# Replacements in an antibody Fv directed at an N-acetyltransferase

The binder covers a surface made of several β-strands, the loops beside them and an exposed helix face on an N-acetyltransferase from Ideonella dechloratans. VH lies over the strands and loops, and VL rests mainly against the helix. All structures and binding outcomes here are computed predictions, and none comes from an assay.

Target sequence, possibly a single domain of the protein: MSESTEPVIVHNAAASRFETKVNGLLCVASYHLHNGVMDMVHTGVPPALEGRGIAGRLVAAALDHARAQGLKVRPSCSYVAVYMRRHPDTLDLQTR

Starting Fv: VH: QVQLVQSGAEVKKPGSSVKVSCKASGYGIIESYINWVRQAPGQGLEWIGQIYISQGYTNYNAKFQGRVTITVDKSTTTAYMELSSLRSEDTAVYFCAGGNYSDSTSPLEYWGQGTTVTVSS VL: DIQMTQSPSSLSASVGDRVTITCKASQDIDDYLAWYQQKPGKAPKFLIYYADLLAWGVPDRFSGSGSGTDFTLTISSLQPEDFATYFCQQYDSLPKTFGQGTKLEIK

Predicted starting complex, target first:
Amino acid sequence: MSESTEPVIVHNAAASRFETKVNGLLCVASYHLHNGVMDMVHTGVPPALEGRGIAGRLVAAALDHARAQGLKVRPSCSYVAVYMRRHPDTLDLQTR
Amino acid sequence: QVQLVQSGAEVKKPGSSVKVSCKASGYGIIESYINWVRQAPGQGLEWIGQIYISQGYTNYNAKFQGRVTITVDKSTTTAYMELSSLRSEDTAVYFCAGGNYSDSTSPLEYWGQGTTVTVSS
Amino acid sequence: DIQMTQSPSSLSASVGDRVTITCKASQDIDDYLAWYQQKPGKAPKFLIYYADLLAWGVPDRFSGSGSGTDFTLTISSLQPEDFATYFCQQYDSLPKTFGQGTKLEIK
């Protein structure tokens, strides 16, 4: 019997972040939006939720949003920089 | 921008304890680890442990287990490292440090200014 | 614990030289390696992560390479401000561990 479900990613535009809550614990991918650039500045996954791929799903949702909105992405967060390098189909979004 | 500001220098006697503070500020900081790293005079860097601010979850270097306690006041986003049973070899600069990706194994992207702790008889 | 061994422990070079510093891990750490620059009396400065990605604001004369157990930091054209001690650090597993440092002196 499987109890696992994929977390629902929510874009909390008021807080400038993509987020999900798993077992009451908040996971985030935060950004600053300026002149058509989504500057992704922080990715946070609580200790109990590490190793589940949640950070990657948050970043993927943010990059999907940037593409849909015609935004470029600045990967100030090291996780985002590595994610985009490892997912070359996202590199067209990247800016300095 | 994340900034880490540490408490001032300490002079301690062997057998006593020291508690160093690290005030963190910046976007998203509550969902982050604060790490503690020390550097003895003329020597390399040694990781002591870390705490996740919002939850108080800690990991320690086994070399310090039993002598170190890392705590946090999340209302002020201030981490504390307390090292007990001090010896002369604990003389070092103690840094707090963190990263923009808050995995327990992430690199240390930003650093506090350091706190000198001197242990002398 | 993963042991990180740097070589050389110190070196002297002239402005304009190409400088290479190596770092070896006691076990495979994939590409989870960072490099830091530290000047006397200062905190370490974050230079490189994931073995070869430059941190924000780091000049492109700095580069990193390697994976597994063998890594290098290269400065392609040494500048006077590059006088410092350089540390590698693995972040594949806890405890985080650093190399013993390489002191770069400009002569």
């Amino acid at each position: 019997m499987s109890e696992s479900t994929e977390p629902v990613i929510v874009h909390n535009a008021a807080a400038s972040r993509f987020e999900t809550k798993v077992n009451g614990l908040l996971c985030v991918a935060s950004y600053h939006l300026h002149n058509g650039v989504m500057d992704m500045v922080h990715t946070g996954v609580p200790p109990a939720l590490e190793g589940r791929g949640i950070a990657g799903r948050l970043v993927a949702a943010a990059l999907d949003h940037a593409r849909a909105q015609g935004l470029k992405v600045r990967p100030s967060c090291s996780y985002v920089a590595v994610y985009m390098r490892r997912h070359p189909d996202t590199l067209d979004l990247q800016t300095r | 921008q994340v900034q880490l500001v540490q408490s001032g220098a300490e002079v301690k006697k062997p057998g006593s304890s020291v508690k160093v503070s690290c005030k963190a500020s910046g976007y998203g900081i509550i969902e982050s680890y604060i790490n503690w790293v020390r550097q003895a005079p003329g020597q390399g860097l040694e990781w002591i442990g870390q705490i996740y601010i919002s939850q108080g979850y800690t990991n320690y270097n086994a070399k310090f287990q039993g002598r170190v306690t890392i705590t946090v006041d999340k209302s002020t986003t201030t981490a504390y490292m307390e090292l007990s049973s001090l010896r002369s070899e604990d003389t070092a600069v103690y840094f707090c440090a963190g990263g923009n990706y808050s995995d327990s194994t992430s690199p240390l992207e930003y650093w506090g200014q350091g706190t000198t702790v001197t242990v002398s008889s | 614990d993963i042991q990180m061994t740097q070589s050389p422990s110190s070196l002297s070079a002239s402005v304009g030289d190409r400088v290479t510093i190596t770092c070896k891990a006691s076990q495979d750490i994939d590409d989870y390696l960072a490099w830091y620059q530290q000047k006397p009396g200062k905190a370490p400065k974050f230079l490189i992560y994931y073995a070869d990605l430059l941190a924000w604001g780091v000049p492109d004369r700095f580069s990193g390479s390697g994976s597994g157990t063998d890594f290098t930091l290269t400065i392609s054209s040494l500048q006077p401000e590059d006088f410092a001690t350089y540390f590698c650090q693995q972040y594949d597993s806890l405890p985080k561990t650093f190399g013993q440092g390489t002191k770069l002196e400009i002569k």

Numbering is sequential along each chain and follows no antibody scheme. Binder residues are marked VH or VL, and unmarked residues belong to the target. Each variant is built on the running best, initially the starting design, and compared with it.

## VH G28S

VH Gly28, in CDR-H1, makes a backbone hydrogen bond to His42. The predicted annotation for G28S is affinity-neutral. The serine keeps that bond, rests against His42 and hydrogen-bonds to Ser30. A small polar side chain seems to fit on these strands without adding much, and the starting design remains the running best.

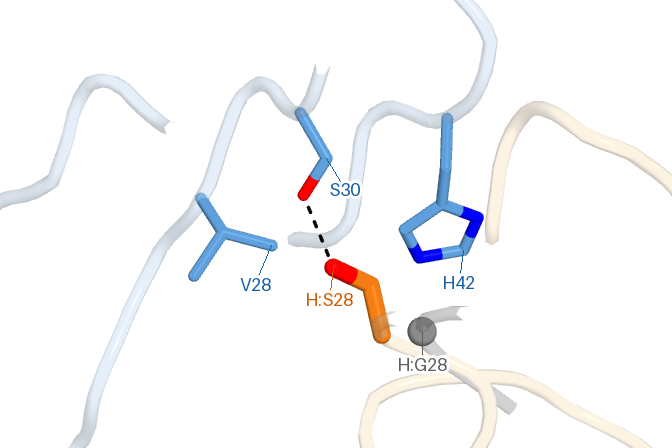
VH G28S near Val28, Ser30 and His42, with the old side chain in gray, the new one in orange and target residues in blue. Each close-up shows one of several predicted models, with close polar atoms joined by dashes; the discussion ignores those that don't recur across predictions.

## VH Y27P and Y52R

VH Tyr27, in CDR-H1, grazes His32, while VH Tyr52, in CDR-H2, lies against Val45, Pro46 and Pro47. Relative to the running best, predicted binding deteriorates sharply. The variant has no reliable placement on the target, so its contacts cannot be read. Proline could distort CDR-H1, and arginine could be a poor match for a nonpolar patch, but their effects are not separable here. Both are dropped.

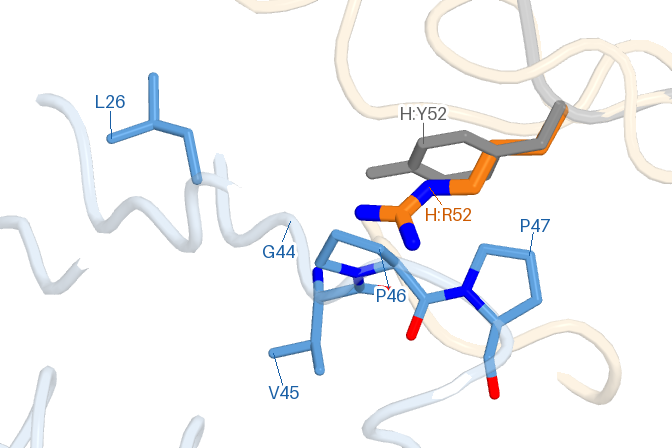
VH Y52R, with the variant laid onto the earlier design's pose, near Leu26, Gly44, Val45, Pro46 and Pro47.

## VL L53F

VL Leu53, in CDR-L2, touches Val82 and Arg85 on the helix. Our model suggests that L53F enhances recognition of the target. The phenylalanine keeps both neighbours and also reaches Ala81. Its broad ring probably covers more of the nonpolar surface formed by alanine, valine and the arginine's hydrocarbon stem. This variant becomes the running best.

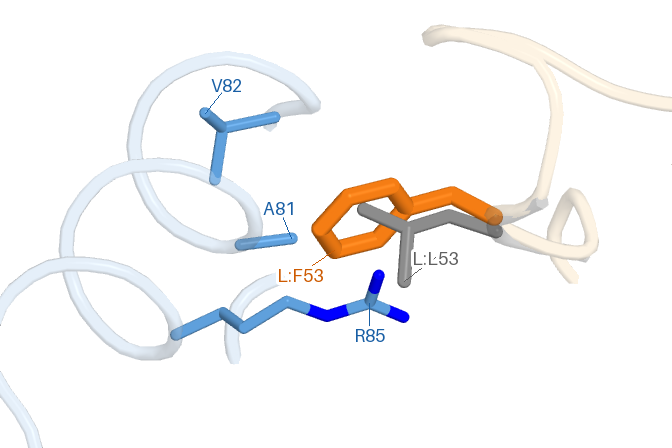
VL L53F beside Ala81, Val82 and Arg85.

## VH E31Y

In the running best, VH Glu31 of CDR-H1 touches Val28 and hydrogen-bonds to His42 through its backbone. E31Y leaves the predicted hold on the target about as it was. The tyrosine preserves these contacts and extends to Leu26, but the bond from VH Gly28 to His42 disappears. The gain and the loss may cancel, and the replacement is not kept at this step.

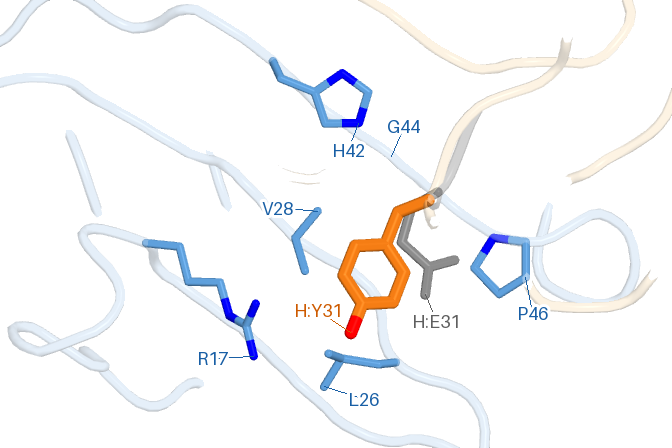
VH E31Y among Arg17, Leu26, Val28, His42, Gly44 and Pro46.

## VH S102M

VH Ser102, in CDR-H3, pairs backbone to backbone with Thr43. In the model, S102M appears to impair binding. The pairing survives, the methionine touches Gly44, and VH Tyr27 picks up Val41. These contacts do not explain the decline, although a long side chain may be awkward where the backbones run so close. The serine stays.

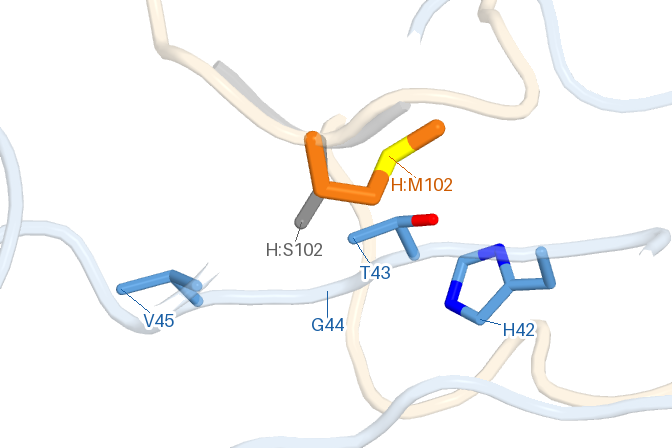
VH S102M alongside His42, Thr43, Gly44 and Val45.

## VL F53Q

VL Phe53 covers Ala81, Val82 and Arg85. The prediction marks F53Q as affinity-reducing. Glutamine retains only Arg85, and elsewhere VH Glu31 loses touch with Val28. With phenylalanine ahead of both leucine and glutamine, the likely requirement here is a broad nonpolar surface, which a polar amide cannot supply. VL Phe53 is retained.

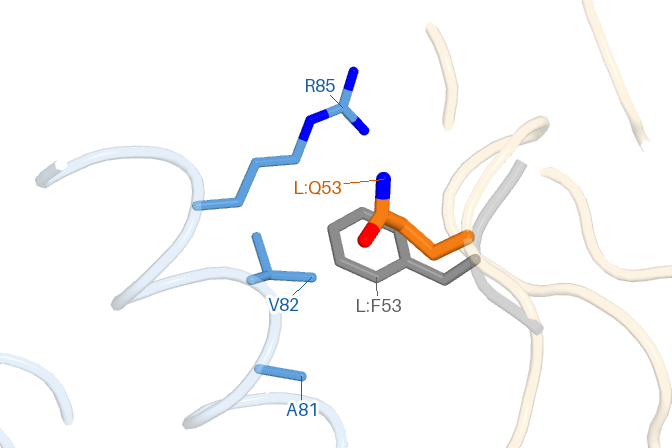
VL F53Q beside Ala81, Val82 and Arg85.

## VH Y33M and Y52V

VH Tyr33, in CDR-H1, touches Pro47 and hydrogen-bonds to Glu50, and VH Tyr52 spans Val45 to Pro47. With both replaced, computed binding deteriorates relative to the running best.

Each new side chain reaches only Pro47. VH Ser102 gains a backbone bond with Val45, but VH Glu31 loses its bond to His42 and VL Tyr50 loses contact with Arg86. Removing the hydroxyl that can bond to Glu50 and shrinking the cover over the prolines could each be costly. Neither replacement is kept.

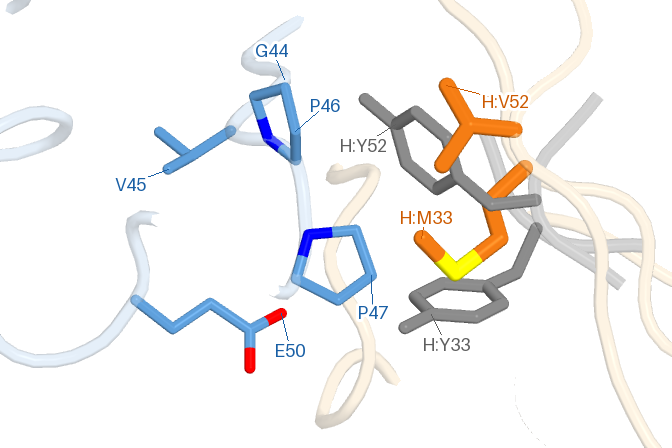
VH Y52V and Y33M near Gly44, Val45, Pro46, Pro47 and Glu50.

## VH E31L

VH Glu31 contacts Val28 and, through its backbone, His42. Our model suggests that E31L severely hinders recognition of the target, and it finds no dependable binding orientation. The earlier contacts offer no clear reason. Tyrosine is tolerated here, so neither bulk nor loss of charge is enough to account for it. The position may need a polar tip, or may dislike leucine's branched shape. The variant is discarded.

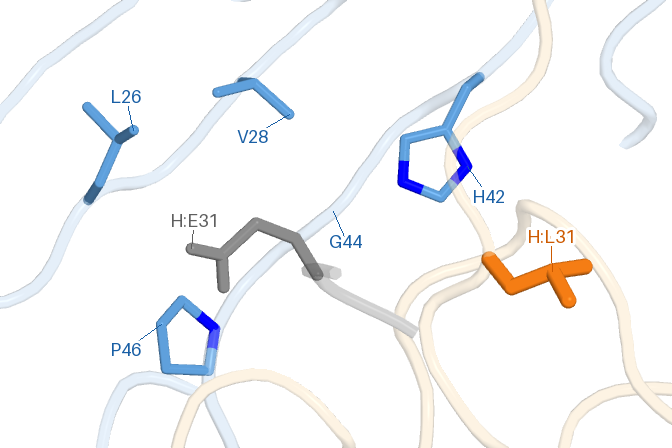
VH E31L, with the variant laid onto the earlier design's pose, near Leu26, Val28, His42, Gly44 and Pro46.

## VH Y52M

VH Tyr52, which covers Val45, Pro46 and Pro47, is now replaced alone. Y52M leaves the predicted hold on the target far looser, and the complex is too uncertain for contacts to be assigned. Aromatic rings stack well against proline, and a flexible methionine probably cannot stand in for that flat face. This reading also fits the declines of the paired variants carrying arginine or valine here. The tyrosine stays.

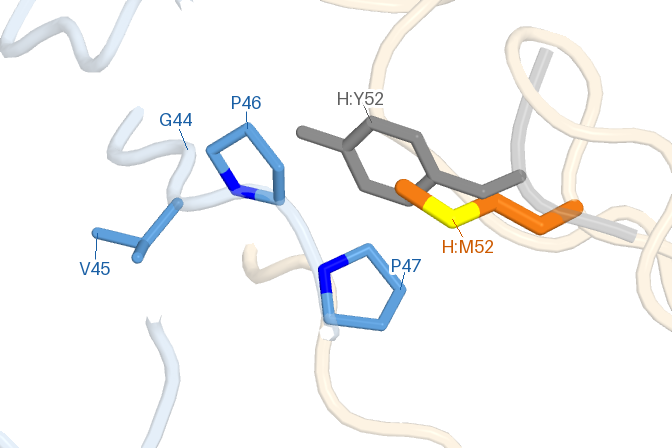
VH Y52M near Gly44, Val45, Pro46 and Pro47.

## VH Y27S and S32Q

In CDR-H1, VH Tyr27 now rests against His32, and VH Ser32 only brushes His42. Together, Y27S and S32Q appear to impair modelled binding. The new serine hydrogen-bonds to His32, while the glutamine both touches and bonds to His42. Exposed hydrogen bonds compete with water and may not repay the loss of an aromatic contact, or the glutamine may crowd the loop. The pair is set aside with the cause unresolved.

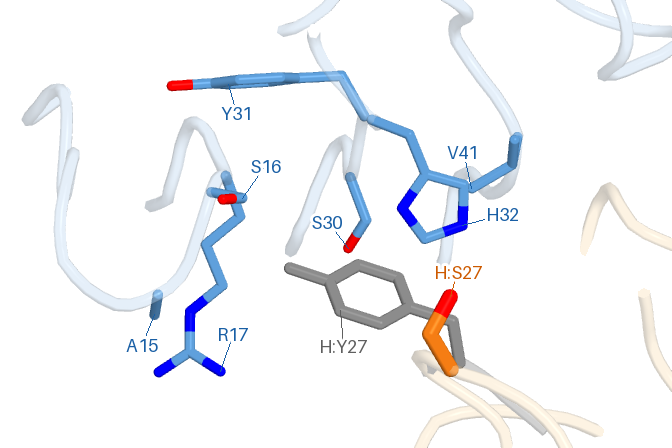
VH Y27S near Ala15, Ser16, Arg17, Ser30, Tyr31, His32 and Val41 of the target.

## VH G28L

VH Gly28 contributes its backbone bond to His42. The computed annotation for G28L is affinity-neutral. The leucine makes no persistent contact with the target, while neighbouring VH Ile29 comes to rest on His42. The loop seems able to trade one contact for another, so the glycine's bond looks dispensable. The running best is unchanged.

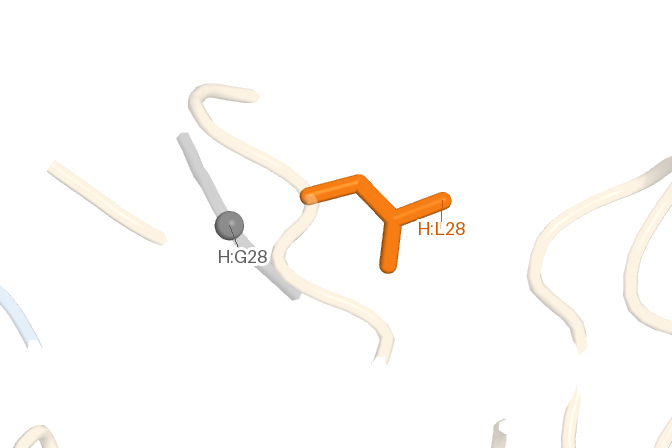
VH G28L, with the old binder laid onto the new pose and no target residue close enough to be drawn.

## VH N100S

VH Asn100, in CDR-H3, makes backbone hydrogen bonds with His42 and Thr43 and touches Cys77. With N100S, predicted binding improves over the running best. The serine keeps all of this and adds hydrogen bonds to both the backbone and the side chain of Ser78. Its shorter reach probably places a hydroxyl at a suitable distance from the start of the helix. This variant, carrying VL L53F and VH N100S, becomes the running best.

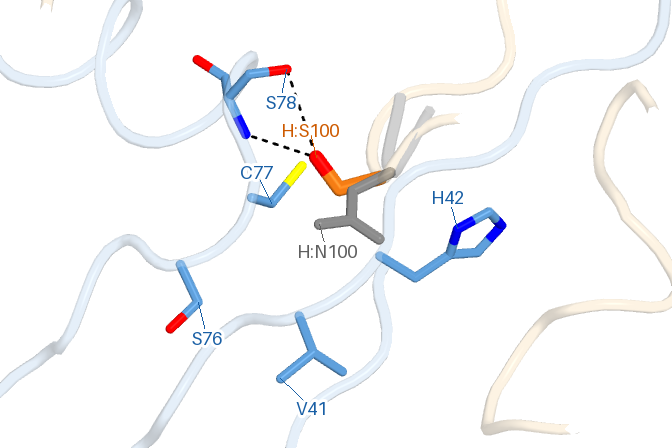
VH N100S among Val41, His42, Ser76, Cys77 and Ser78.

## VH S100D

VH Ser100 links His42 and Thr43 on the strand with Cys77 and Ser78. Our model suggests that S100D hinders recognition of the target. Aspartate keeps the strand bonds and the Cys77 contact but forms no bond to Ser78, and VH Tyr101 slips away from Ala55. Asparagine, of similar shape, also misses Ser78, which points to size and geometry. Burying a charge may add a further cost. The serine is retained.

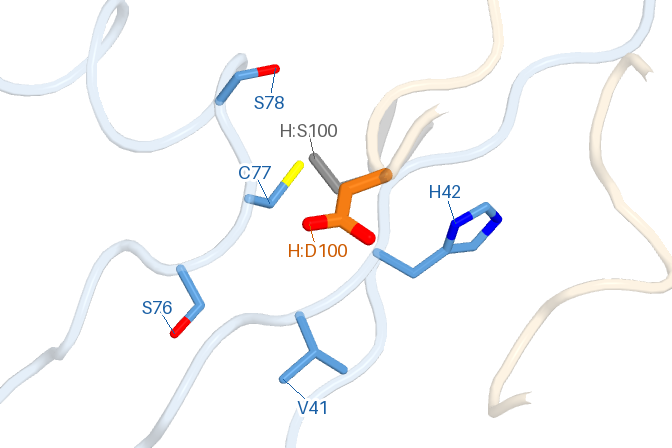
VH S100D among Val41, His42, Ser76, Cys77 and Ser78.

## VH S32Y

VH Ser32 sits at the margin of contact with His42. S32Y leaves the modelled hold on the target looser. The ring settles against His42, and VH Ser102 gains bonds to His42 and the Val45 backbone. However, VH Gly28 and VH Ser100 both lose their backbone bonds to His42. A large residue here probably disturbs the arrangement around that histidine, consistent with the decline of the pair containing S32Q. The replacement is dropped.

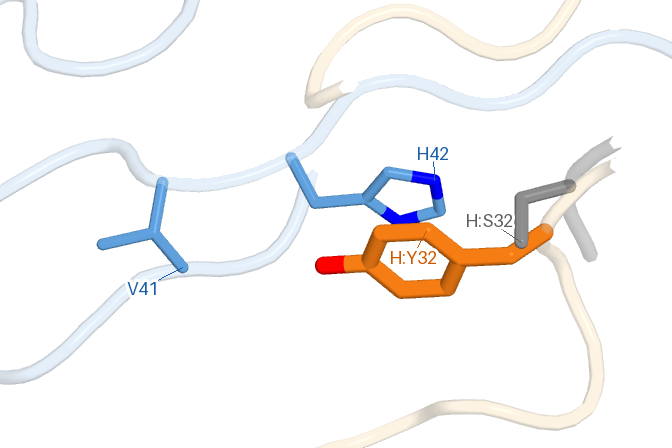
VH S32Y next to Val41 and His42.

## VH G28S and E31Y

VH Gly28 and VH Glu31 each bond to His42 through the backbone, and the glutamate also touches Val28. In combination, G28S and E31Y appear to improve predicted binding. VH Ser28 hydrogen-bonds to Ser30 and leans on His42, though its backbone bond is gone. VH Tyr31 covers Leu26 and Val28 and keeps its own bond to His42.

Each replacement alone is neutral in an earlier background. The serine may make up for the bond lost when the tyrosine enters, but neither is tested singly alongside VH Ser100, so the credit stays with the pair. Both are kept.

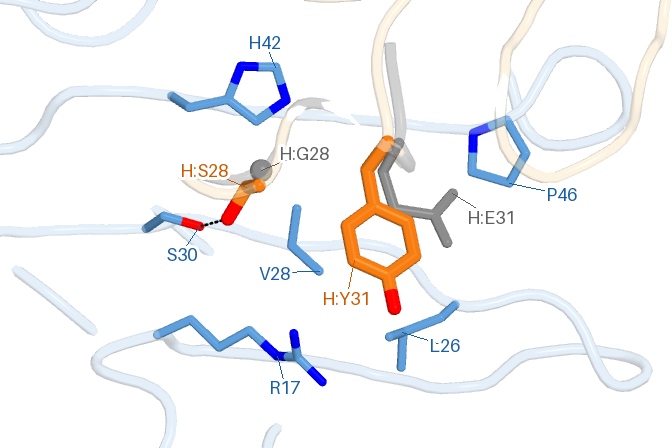
VH E31Y and G28S near Arg17, Leu26, Val28, Ser30, His42 and Pro46.

## The final design

The best design overall carries VH G28S, E31Y and N100S together with VL L53F. It is predicted to bind far better than the starting design, and its interface is modelled with confidence.

Final Fv: VH: QVQLVQSGAEVKKPGSSVKVSCKASGYSIIYSYINWVRQAPGQGLEWIGQIYISQGYTNYNAKFQGRVTITVDKSTTTAYMELSSLRSEDTAVYFCAGGSYSDSTSPLEYWGQGTTVTVSS VL: DIQMTQSPSSLSASVGDRVTITCKASQDIDDYLAWYQQKPGKAPKFLIYYADFLAWGVPDRFSGSGSGTDFTLTISSLQPEDFATYFCQQYDSLPKTFGQGTKLEIK

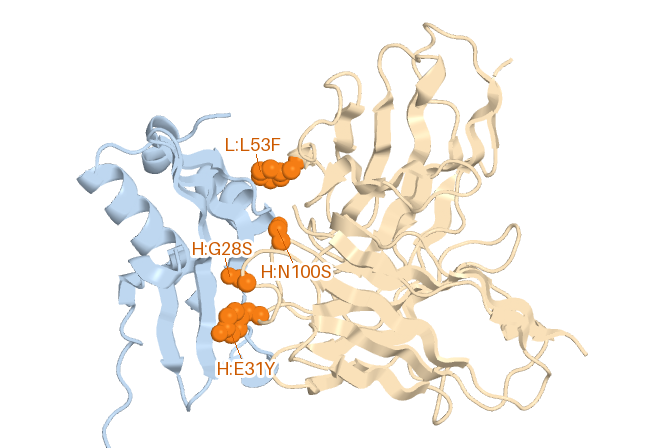
The final complex, with the target in pale blue, the binder in pale orange and side chains that differ from the start as orange spheres.

## What the target wants from a binder

Along His42 to Val45, the predictions favor backbone hydrogen bonding from CDR-H3, with small side chains nearby. Serine is preferred at VH 100, where it also bonds to Ser78, and at VH 32 and VH 102.

On the nonpolar patches they favor aromatic rings: tyrosine at VH 52 over Val45, Pro46 and Pro47, and phenylalanine at VL 53 over Ala81, Val82 and Arg85. Tyrosine at VH 31, over Leu26 and Val28, is favored in company with serine at VH 28, an otherwise tolerant position. VH Tyr101 against Thr43, Ala55 and Tyr79, and the salt bridge from VL Asp52 to Arg85, also support the modelled interface, though neither is varied.

The predictions disfavor removing the ring at VH 52, adding bulk at VH 32 or VH 102, and placing aspartate at VH 100, leucine at VH 31 or glutamine at VL 53. VH Tyr27 and VH Tyr33 are replaced only within pairs that fare worse, so keeping them is the cautious choice. Extra contacts alone are a poor guide, since several variants gain them and are still predicted to bind less well.